# Substitutions in a nanobody against a PemK/MazF family toxin

The nanobody covered a largely helical patch on a type II toxin-antitoxin system PemK/MazF family toxin from Bacilli. Two stretches of the toxin chain met there, setting aromatic and aliphatic side chains among several acidic ones.

Target sequence: MSSNSQFIGELRTSRFKYFDVKTNKLAFKSRPVLIVGCEKEVGPCDFTVLPVSTISNPANIIPDFDIFISMQEFPTLNLSRDSYCRTSKVSTVHSKDVGTKKIATLKDIYPELYHEIQTKFNLFSNSLF

Starting nanobody: EVQLQASGGGLVQPGGSLRLSCAASGITVSKATMSWYRQAPGKQREVVATIASTGVTYYQDSVEGRFTISRDMAKNTVYLQMNSLKPEDTAVYFCNAYALNGKRGFYWGQGTQVTVSS

Predicted structure:
């Protein structure tokens, strides 16, 4: 039986529910996430994740906490677009909603980028309370 | 002040081998993610092989099993051993370094031409 902690440091897609007011229905969208924590070692659990997404409006970029990840600079992450790791948008997702296909093991192939992300998240967490 | 000097390219027949070298100064290869890229005429530059500071490696599917990236810490040098070369491996090969030196840095070496021709 695999340990949930082996997912920490991986990029994977996760699906998210939202209510689509145009169709008046629950819908799903998928986005890449960096998994940074797990609730427990074995079995279905919640993961703590940071979203990796585009930011179409530059005014929405949060320089203190958003980390730019270009496809050109980080080609082995297999991202389809230039993206930001948004360390202040931390959330939880259930392991059932995380895709079975790994996008990349970011922690292992780009440990310096992983350290950048951890540092920015720590700055964010210290700004709370 | 960071310099990457790539060398070892040349003309080789299909099935042959070459070893590329990338000598680094101004950074320590064991503290960087080091990559080889290639660019063929009329194509975009693409990553071929990467070795992380941890030693974890990545290879493009088309070269896996034929190419090997490695490091010599004493010489501060990264290598790409290219075996079983094919005409489609013909390109200019570049080494690249990604490191944090207070801030994010990306550094490129000059290219070395590899030509695989019968």
């Amino acid at each position: 039986m695999s340990s949930n902690s082996q997912f920490i440091g991986e990029l994977r897609t996760s699906r998210f529910k939202y209510f689509d007011v145009k169709t008046n229905k629950l819908a799903f969208k998928s986005r890449p996430v960096l998994i940074v924590g797990c609730e427990k070692e074995v079995g279905p659990c919640d993961f703590t994740v940071l979203p990796v997404s585009t930011i179409s409006n530059p005014a929405n970029i949060i320089p203190d906490f958003d980390i730019f990840i270009s496809m050109q600079e980080f080609p082995t992450l297999n991202l389809s677009r230039d993206s930001y790791c948004r360390t202040s948008k931390v959330s939880t997702v259930h392991s059932k909603d995380v895709g079975t296909k790994k996008i990349a093991t970011l922690k292992d192939i780009y440990p310096e980028l992983y350290h950048e992300i951890q540092t920015k998240f720590n700055l964010f967490s210290n700004s709370l309370f | 002040e960071v310099q990457l000097q790539a060398s070892g390219g040349g003309l080789v027949q299909p099935g042959g081998s070459l070893r590329l070298s990338c000598a680094a100064s101004g950074i320590t290869v064991s503290k960087a993610t080091m990559s080889w890229y290639r660019q063929a005429p009329g194509k975009q530059r693409e990553v071929v092989a990467t070795i992380a500071s941890t030693g974890v490696t990545y290879y493009q599917d088309s070269v896996e099993g034929r190419f090997t990236i490695s490091r010599d810490m004493a010489k501060n040098t990264v290598y790409l051993q290219m075996n079983s070369l094919k005409p489609e491996d013909t390109a200019v090969y570049f080494c690249n370094a990604y490191a944090l030196n207070g801030k994010r840095g990306f550094y490129w070496g000059q290219g070395t031409q590899v030509t695989v021709s019968s």

All structures were computed, and effects on binding were inferred from those models rather than measured. Numbering is sequential along each chain and follows no antibody scheme.

In the starting model, the nanobody's CDR1 and CDR2 lay along target Asp108 to Glu112, its framework covered target Pro75, and CDR3 reached across target Glu73, Phe74 and Glu116. Each step modified the current lead, initially this design.

Step 1. The substitutions were p.Thr33Val/p.Arg104Val. In CDR1, Thr33 had touched target Tyr110 and hydrogen-bonded to Glu112 and the Ile109 backbone. In CDR3, Arg104 had formed salt bridges with target Glu73 and Glu116, lain against Phe74 and hydrogen-bonded to the Phe68 backbone. The verdict on predicted binding: it worsened. The variant could not be placed reliably, plausibly because valine can supply none of those polar interactions, though the two substitutions could not be judged separately.

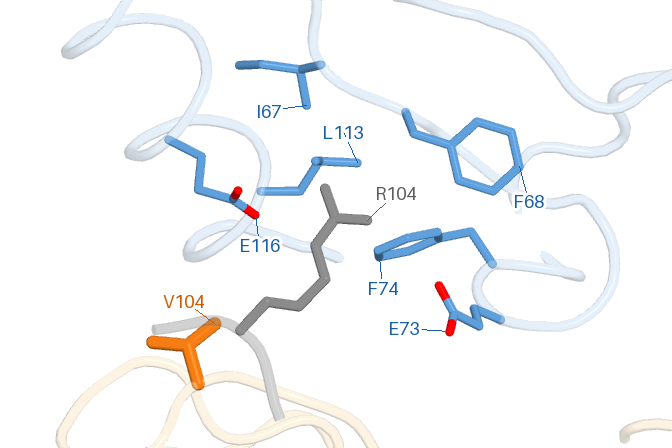
The p.Arg104Val substitution, laid onto the earlier design's pose, with the old side chain gray, the new one orange, and target residues including Glu73, Phe74 and Glu116 blue. In every panel, a dashed line is a polar contact in that particular model; the text follows the consensus of the predictions, so the two can differ.

Step 2. Both parts of p.Leu100Phe/p.Arg104Lys fell in CDR3, where Leu100 had rested on target Glu112 and Glu116, and Arg104 had bridged Glu73 and Glu116. With this pair, modelled binding got worse, and no dependable arrangement emerged. Lysine keeps the charge but lacks arginine's flat, multiply hydrogen-bonding head, which may have mattered, as may the bulkier phenylalanine.

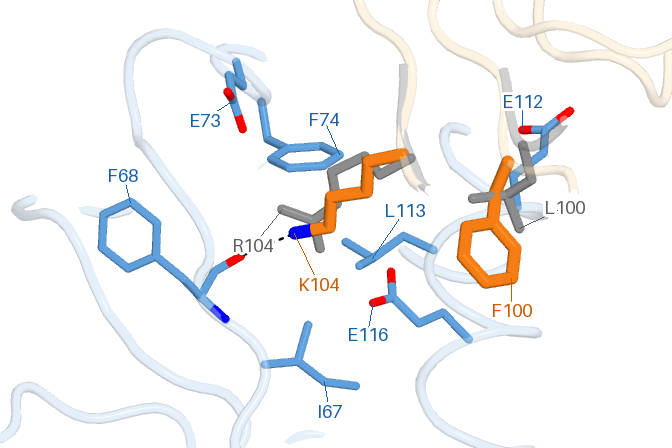
The p.Leu100Phe/p.Arg104Lys pair with target Glu73, Phe74, Glu112 and Glu116.

Step 3. In CDR2, p.Tyr58Lys replaced a ring lying against target Thr76 and Ile109. This binder was predicted to outbind the starting design and became the current lead. Lysine touched the same residues, so the contacts did not explain the gain, although a positive charge may have suited this acidic surface.

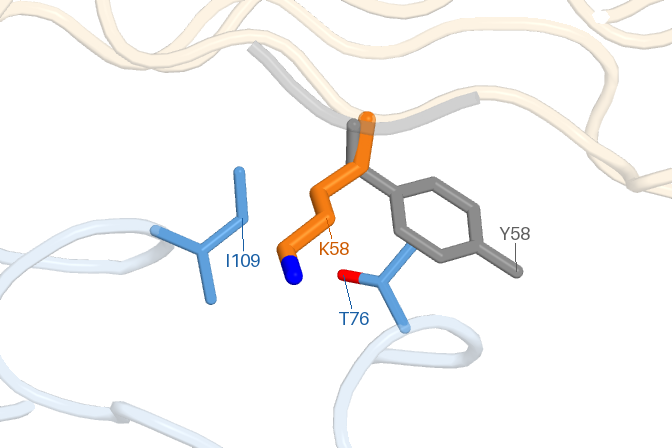
The p.Tyr58Lys substitution with target Thr76 and Ile109.

Step 4. The substitution p.Leu100Tyr changed a leucine that now touched target Glu112, His115 and Glu116. The computed verdict: binding held about steady, and the current lead stayed. Tyrosine covered the same helical residues, apparently adding little, while binder Tyr98 lost contact with target Tyr110.

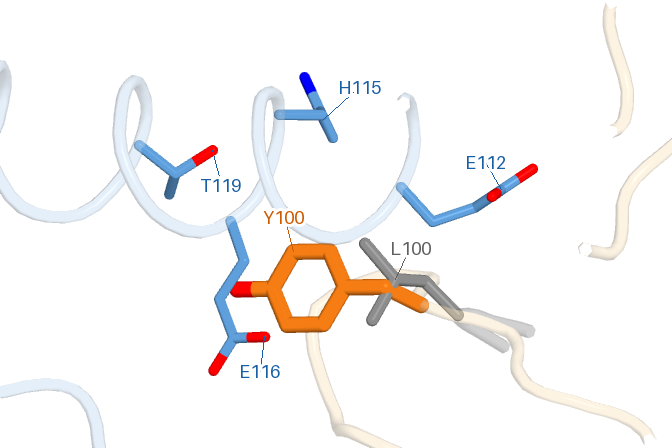
The p.Leu100Tyr substitution with target Glu112, His115, Glu116 and Thr119.

Step 5. In CDR2, p.Thr50Ile replaced a threonine resting on target Ile109. Here predicted binding got better, and the substitution was carried forward. Isoleucine kept that contact and also reached target Thr76 and Tyr110, suggesting that a larger, nonpolar side chain filled this partly hydrophobic spot more fully.

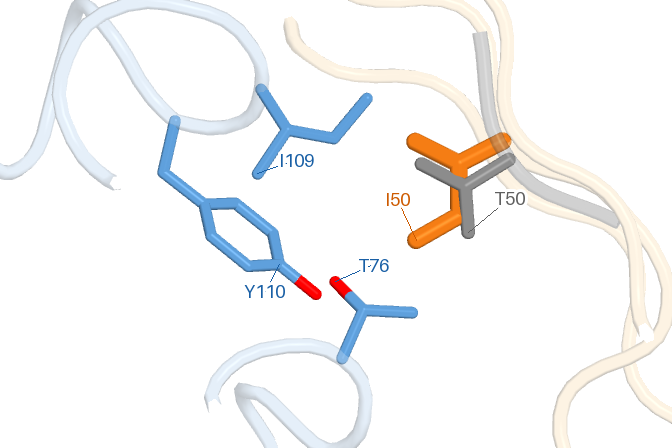
The p.Thr50Ile substitution with target Thr76, Ile109 and Tyr110.

Step 6. Next came p.Lys58Tyr/p.Phe106Met. Lys58 had touched target Thr76 and Ile109, while Phe106, in CDR3, had lain on Glu73 and Phe74. The variant was predicted to underperform the current lead by a wide margin. Tyr58 reached only Thr76 and Met106 only Glu73, so thinner hydrophobic packing at either site could have contributed.

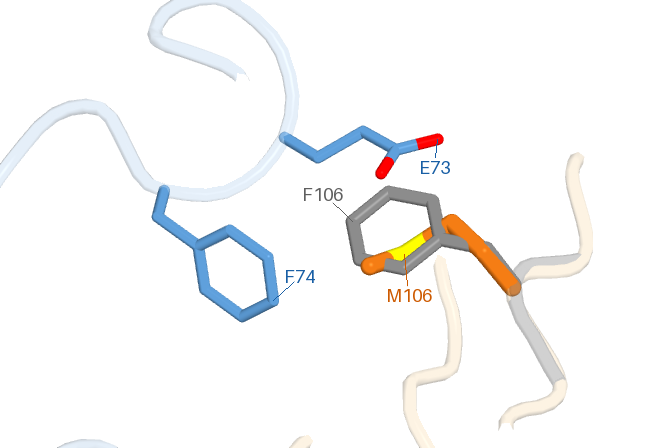
The p.Phe106Met substitution with target Glu73 and Phe74.

Step 7. In p.Thr57Leu/p.Phe106Met, the CDR2 threonine had merely grazed target Ile109, whereas Phe106 had covered Glu73 and Phe74. The verdict on modelled binding: much worse. Leu57 found no consistent partner, and Met106 kept the ring's neighbours. Binder Thr33 and Tyr37 gained hydrogen bonds, but Tyr98 lost its bond to the target Leu113 backbone, Leu100 left target Glu116, and Arg104 lost its salt bridge to target Glu73. A loosened CDR3 may have outweighed the gains.

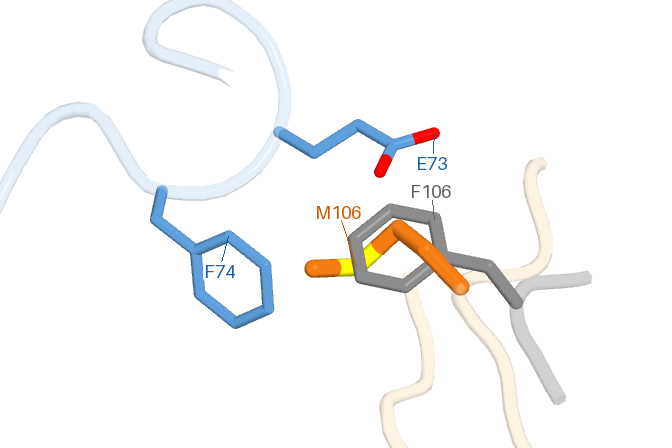
The p.Phe106Met substitution beside target Glu73 and Phe74.

Step 8. Made alone, p.Phe106Met removed the ring lying on target Glu73 and Phe74. Predicted binding got far worse, so this substitution could have accounted for the previous two results. Methionine touched both residues, and binder Val47 gained target Thr76. However, Tyr98 again lost its bond to target Leu113, and Arg104 lost its Glu73 salt bridge and its packing against Glu116. In this background, the rigid ring probably helped position the neighbouring CDR3 side chains.

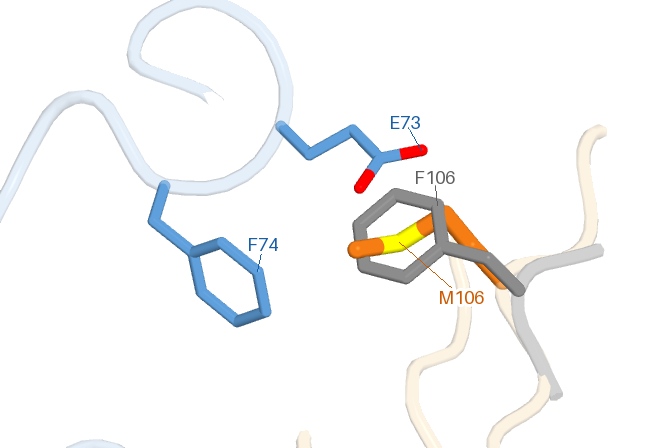
Target Glu73 and Phe74 with the p.Phe106Met substitution.

Step 9. The pair p.Ile50Thr/p.Arg104Lys changed the isoleucine on target Thr76, Ile109 and Tyr110, and the arginine spanning Phe68, Glu73, Phe74 and Glu116. This binder was expected to fall far short of the current lead, and its placement was uncertain. Restoring Thr50 alone would have recreated the step 3 design, which had a defined interface, so lysine seemed a poor stand-in for arginine.

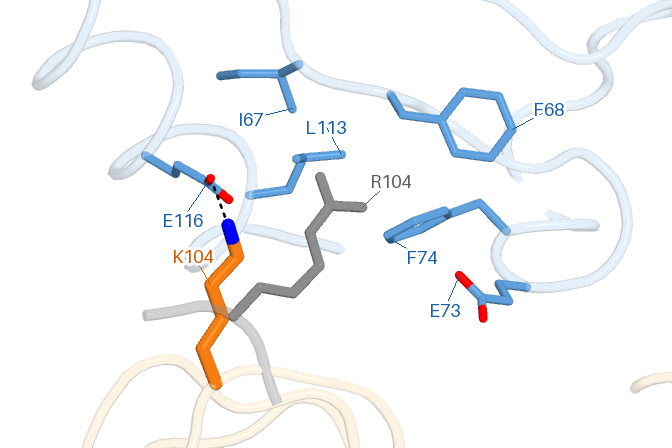
The p.Arg104Lys substitution with target Phe68, Glu73, Phe74 and Glu116.

Step 10. In p.Leu100Tyr/p.Phe106Met, the leucine had touched target Glu112, His115 and Glu116, and the phenylalanine Glu73 and Phe74. The computed verdict: binding improved, and both substitutions were kept. Tyr100 now extended to target Thr119, Met106 retained both neighbours, and framework Tyr37 hydrogen-bonded to the Glu73 backbone. Binder Thr54 left target Pro111, and Arg104 lost the Glu73 salt bridge, which was evidently dispensable. One substitution had been neutral alone and the other very costly, so together they perhaps let CDR3 settle differently.

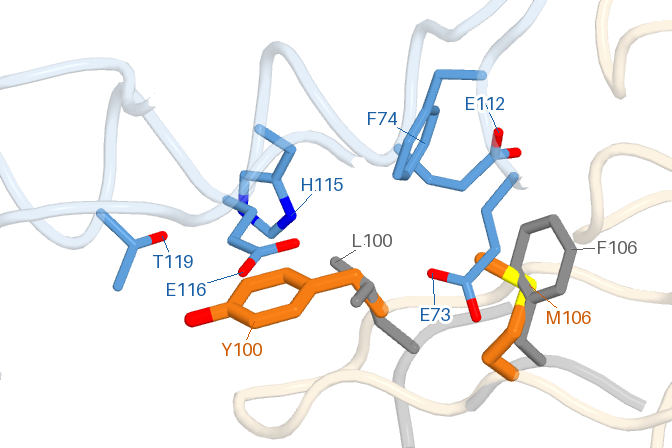
The p.Leu100Tyr/p.Phe106Met pair with target Glu73, Phe74, Glu112, His115, Glu116 and Thr119.

Step 11. In CDR3, p.Tyr98Gln replaced a tyrosine that sat against target Phe74, Glu112 and Leu113 and hydrogen-bonded to Glu116 and the Leu113 backbone. With glutamine, modelled binding got worse. Of those contacts only Phe74 remained, amid mixed changes elsewhere. Glutamine probably lacked the surface and reach to join both stretches of the target.

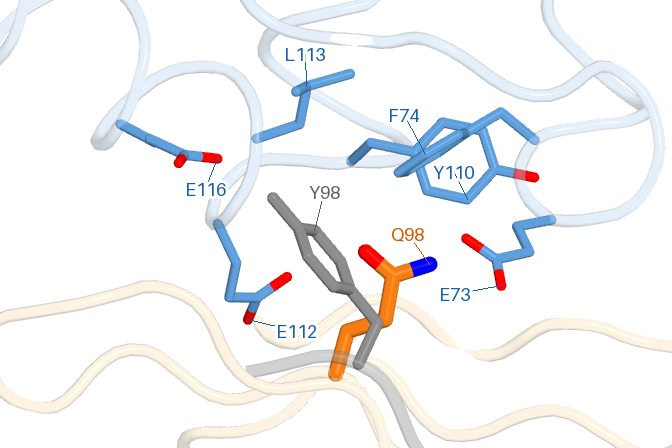
The p.Tyr98Gln substitution with target Phe74, Glu112, Leu113 and Glu116.

Step 12. The substitution p.Tyr100Lys exchanged the ring lying along target Glu112, His115, Glu116 and Thr119. The binder was predicted to underperform the current lead badly, and no trustworthy complex emerged. Despite the nearby glutamates, this position seemed to need packing surface more than positive charge.

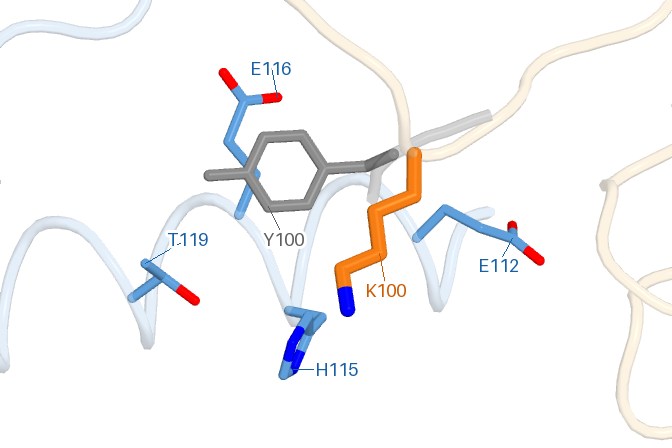
The p.Tyr100Lys substitution with target Glu112, His115, Glu116 and Thr119.

Step 13. With p.Tyr98Arg, the residue changed was again the tyrosine linking target Phe74 to Glu112, Leu113 and Glu116. The verdict on predicted binding: far worse. Arginine instead touched target Tyr110 and hydrogen-bonded to the Glu73 backbone, forming no salt bridge, while binder Tyr37 lost its bonds to the target Gln72 and Glu73 backbones. Charge and some gains elsewhere apparently could not replace the tyrosine's fit.

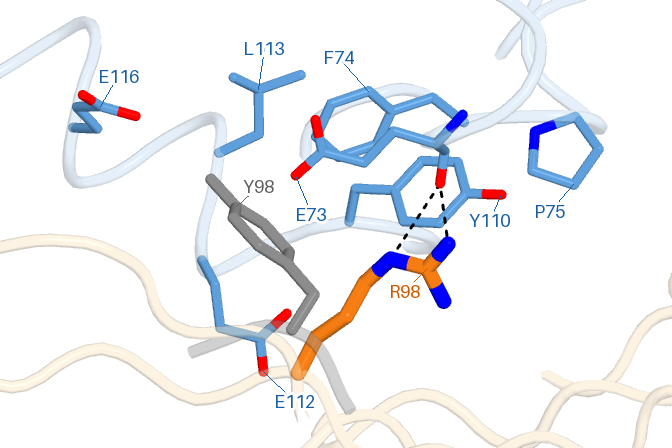
The p.Tyr98Arg substitution with target Glu73, Phe74, Tyr110, Leu113 and Glu116.

Step 14. In p.Thr57Leu/p.Lys58Tyr, the threonine had made no persistent contact, and the lysine had touched target Thr76 and Ile109. For this pair, computed binding got better, giving a new current lead. Leu57 only brushed Ile109, and Tyr58 rested on Thr76, which binder Ile50 no longer touched. Binder Thr54 and Val56 gained target Pro111 and Asp108, respectively, so the benefit may have come from reseating CDR2. Neither substitution could be credited alone.

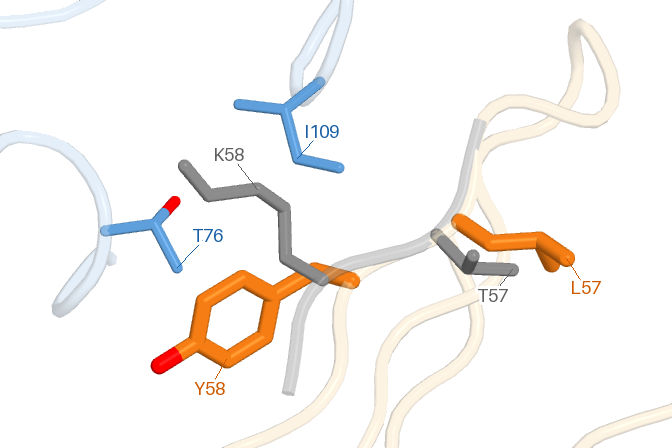
The p.Thr57Leu/p.Lys58Tyr pair with target Thr76 and Ile109.

Step 15. The pair p.Tyr58Asp/p.Tyr100His replaced one tyrosine on target Thr76 and another along Glu112, His115, Glu116 and Thr119. This binder was predicted to trail the current lead by a long way and could not be positioned with any certainty. Aspartate may have been repelled by the acidic surface, and histidine may have covered less of the helix, but their effects were inseparable.

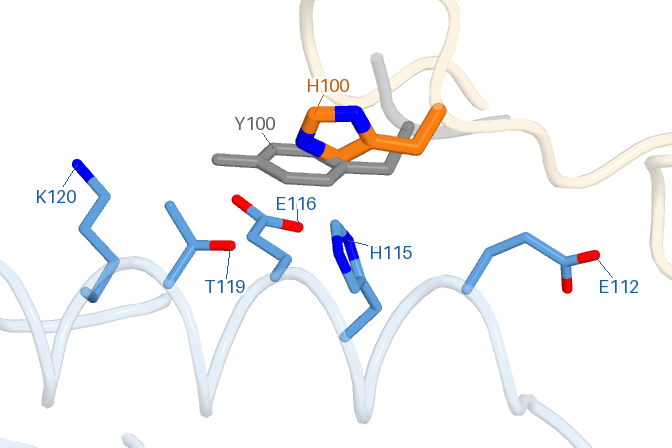
The p.Tyr100His substitution with target Glu112, His115, Glu116, Thr119 and Lys120.

The best design was that of step 14, carrying p.Thr50Ile/p.Thr57Leu/p.Leu100Tyr/p.Phe106Met, with position 58 back at tyrosine. Its interface was modelled confidently, and its predicted binding was far better than the starting design's.

Final nanobody: EVQLQASGGGLVQPGGSLRLSCAASGITVSKATMSWYRQAPGKQREVVAIIASTGVLYYQDSVEGRFTISRDMAKNTVYLQMNSLKPEDTAVYFCNAYAYNGKRGMYWGQGTQVTVSS

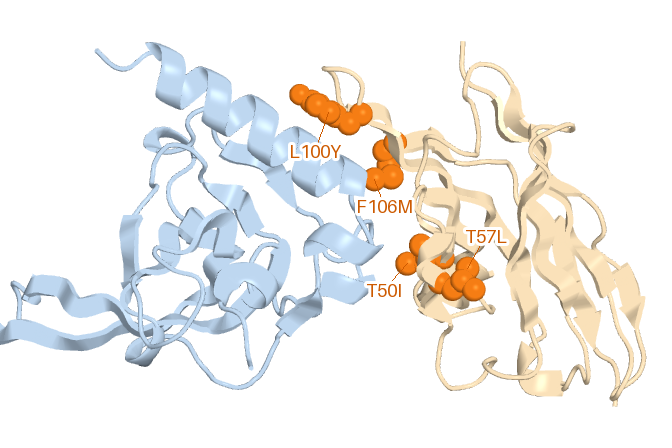
The final complex, with the target pale blue, the binder pale orange and side chains differing from the start as orange spheres.

For this surface, the predictions favored a CDR3 that combined broad packing with hydrogen bonds: Tyr98 between target Phe74 and Leu113, Arg104 between the Phe68 backbone and Glu116, and Tyr100 along the helix to Thr119. Met106 was favored only alongside Tyr100; otherwise phenylalanine did much better. In CDR2 they favored nonpolar Ile50 on target Ile109, while the choice of lysine or tyrosine at 58 depended on the surrounding sequence. Binder Thr33 and Ser53 kept their hydrogen bonds to target Glu112, and Tyr37 and Val47 stayed on Pro75, though none was tested alone. The models argued against replacing Arg104, against pairing Asp58 with His100, and against trading the tyrosines at 98 or 100 for positive charges, however acidic their surroundings.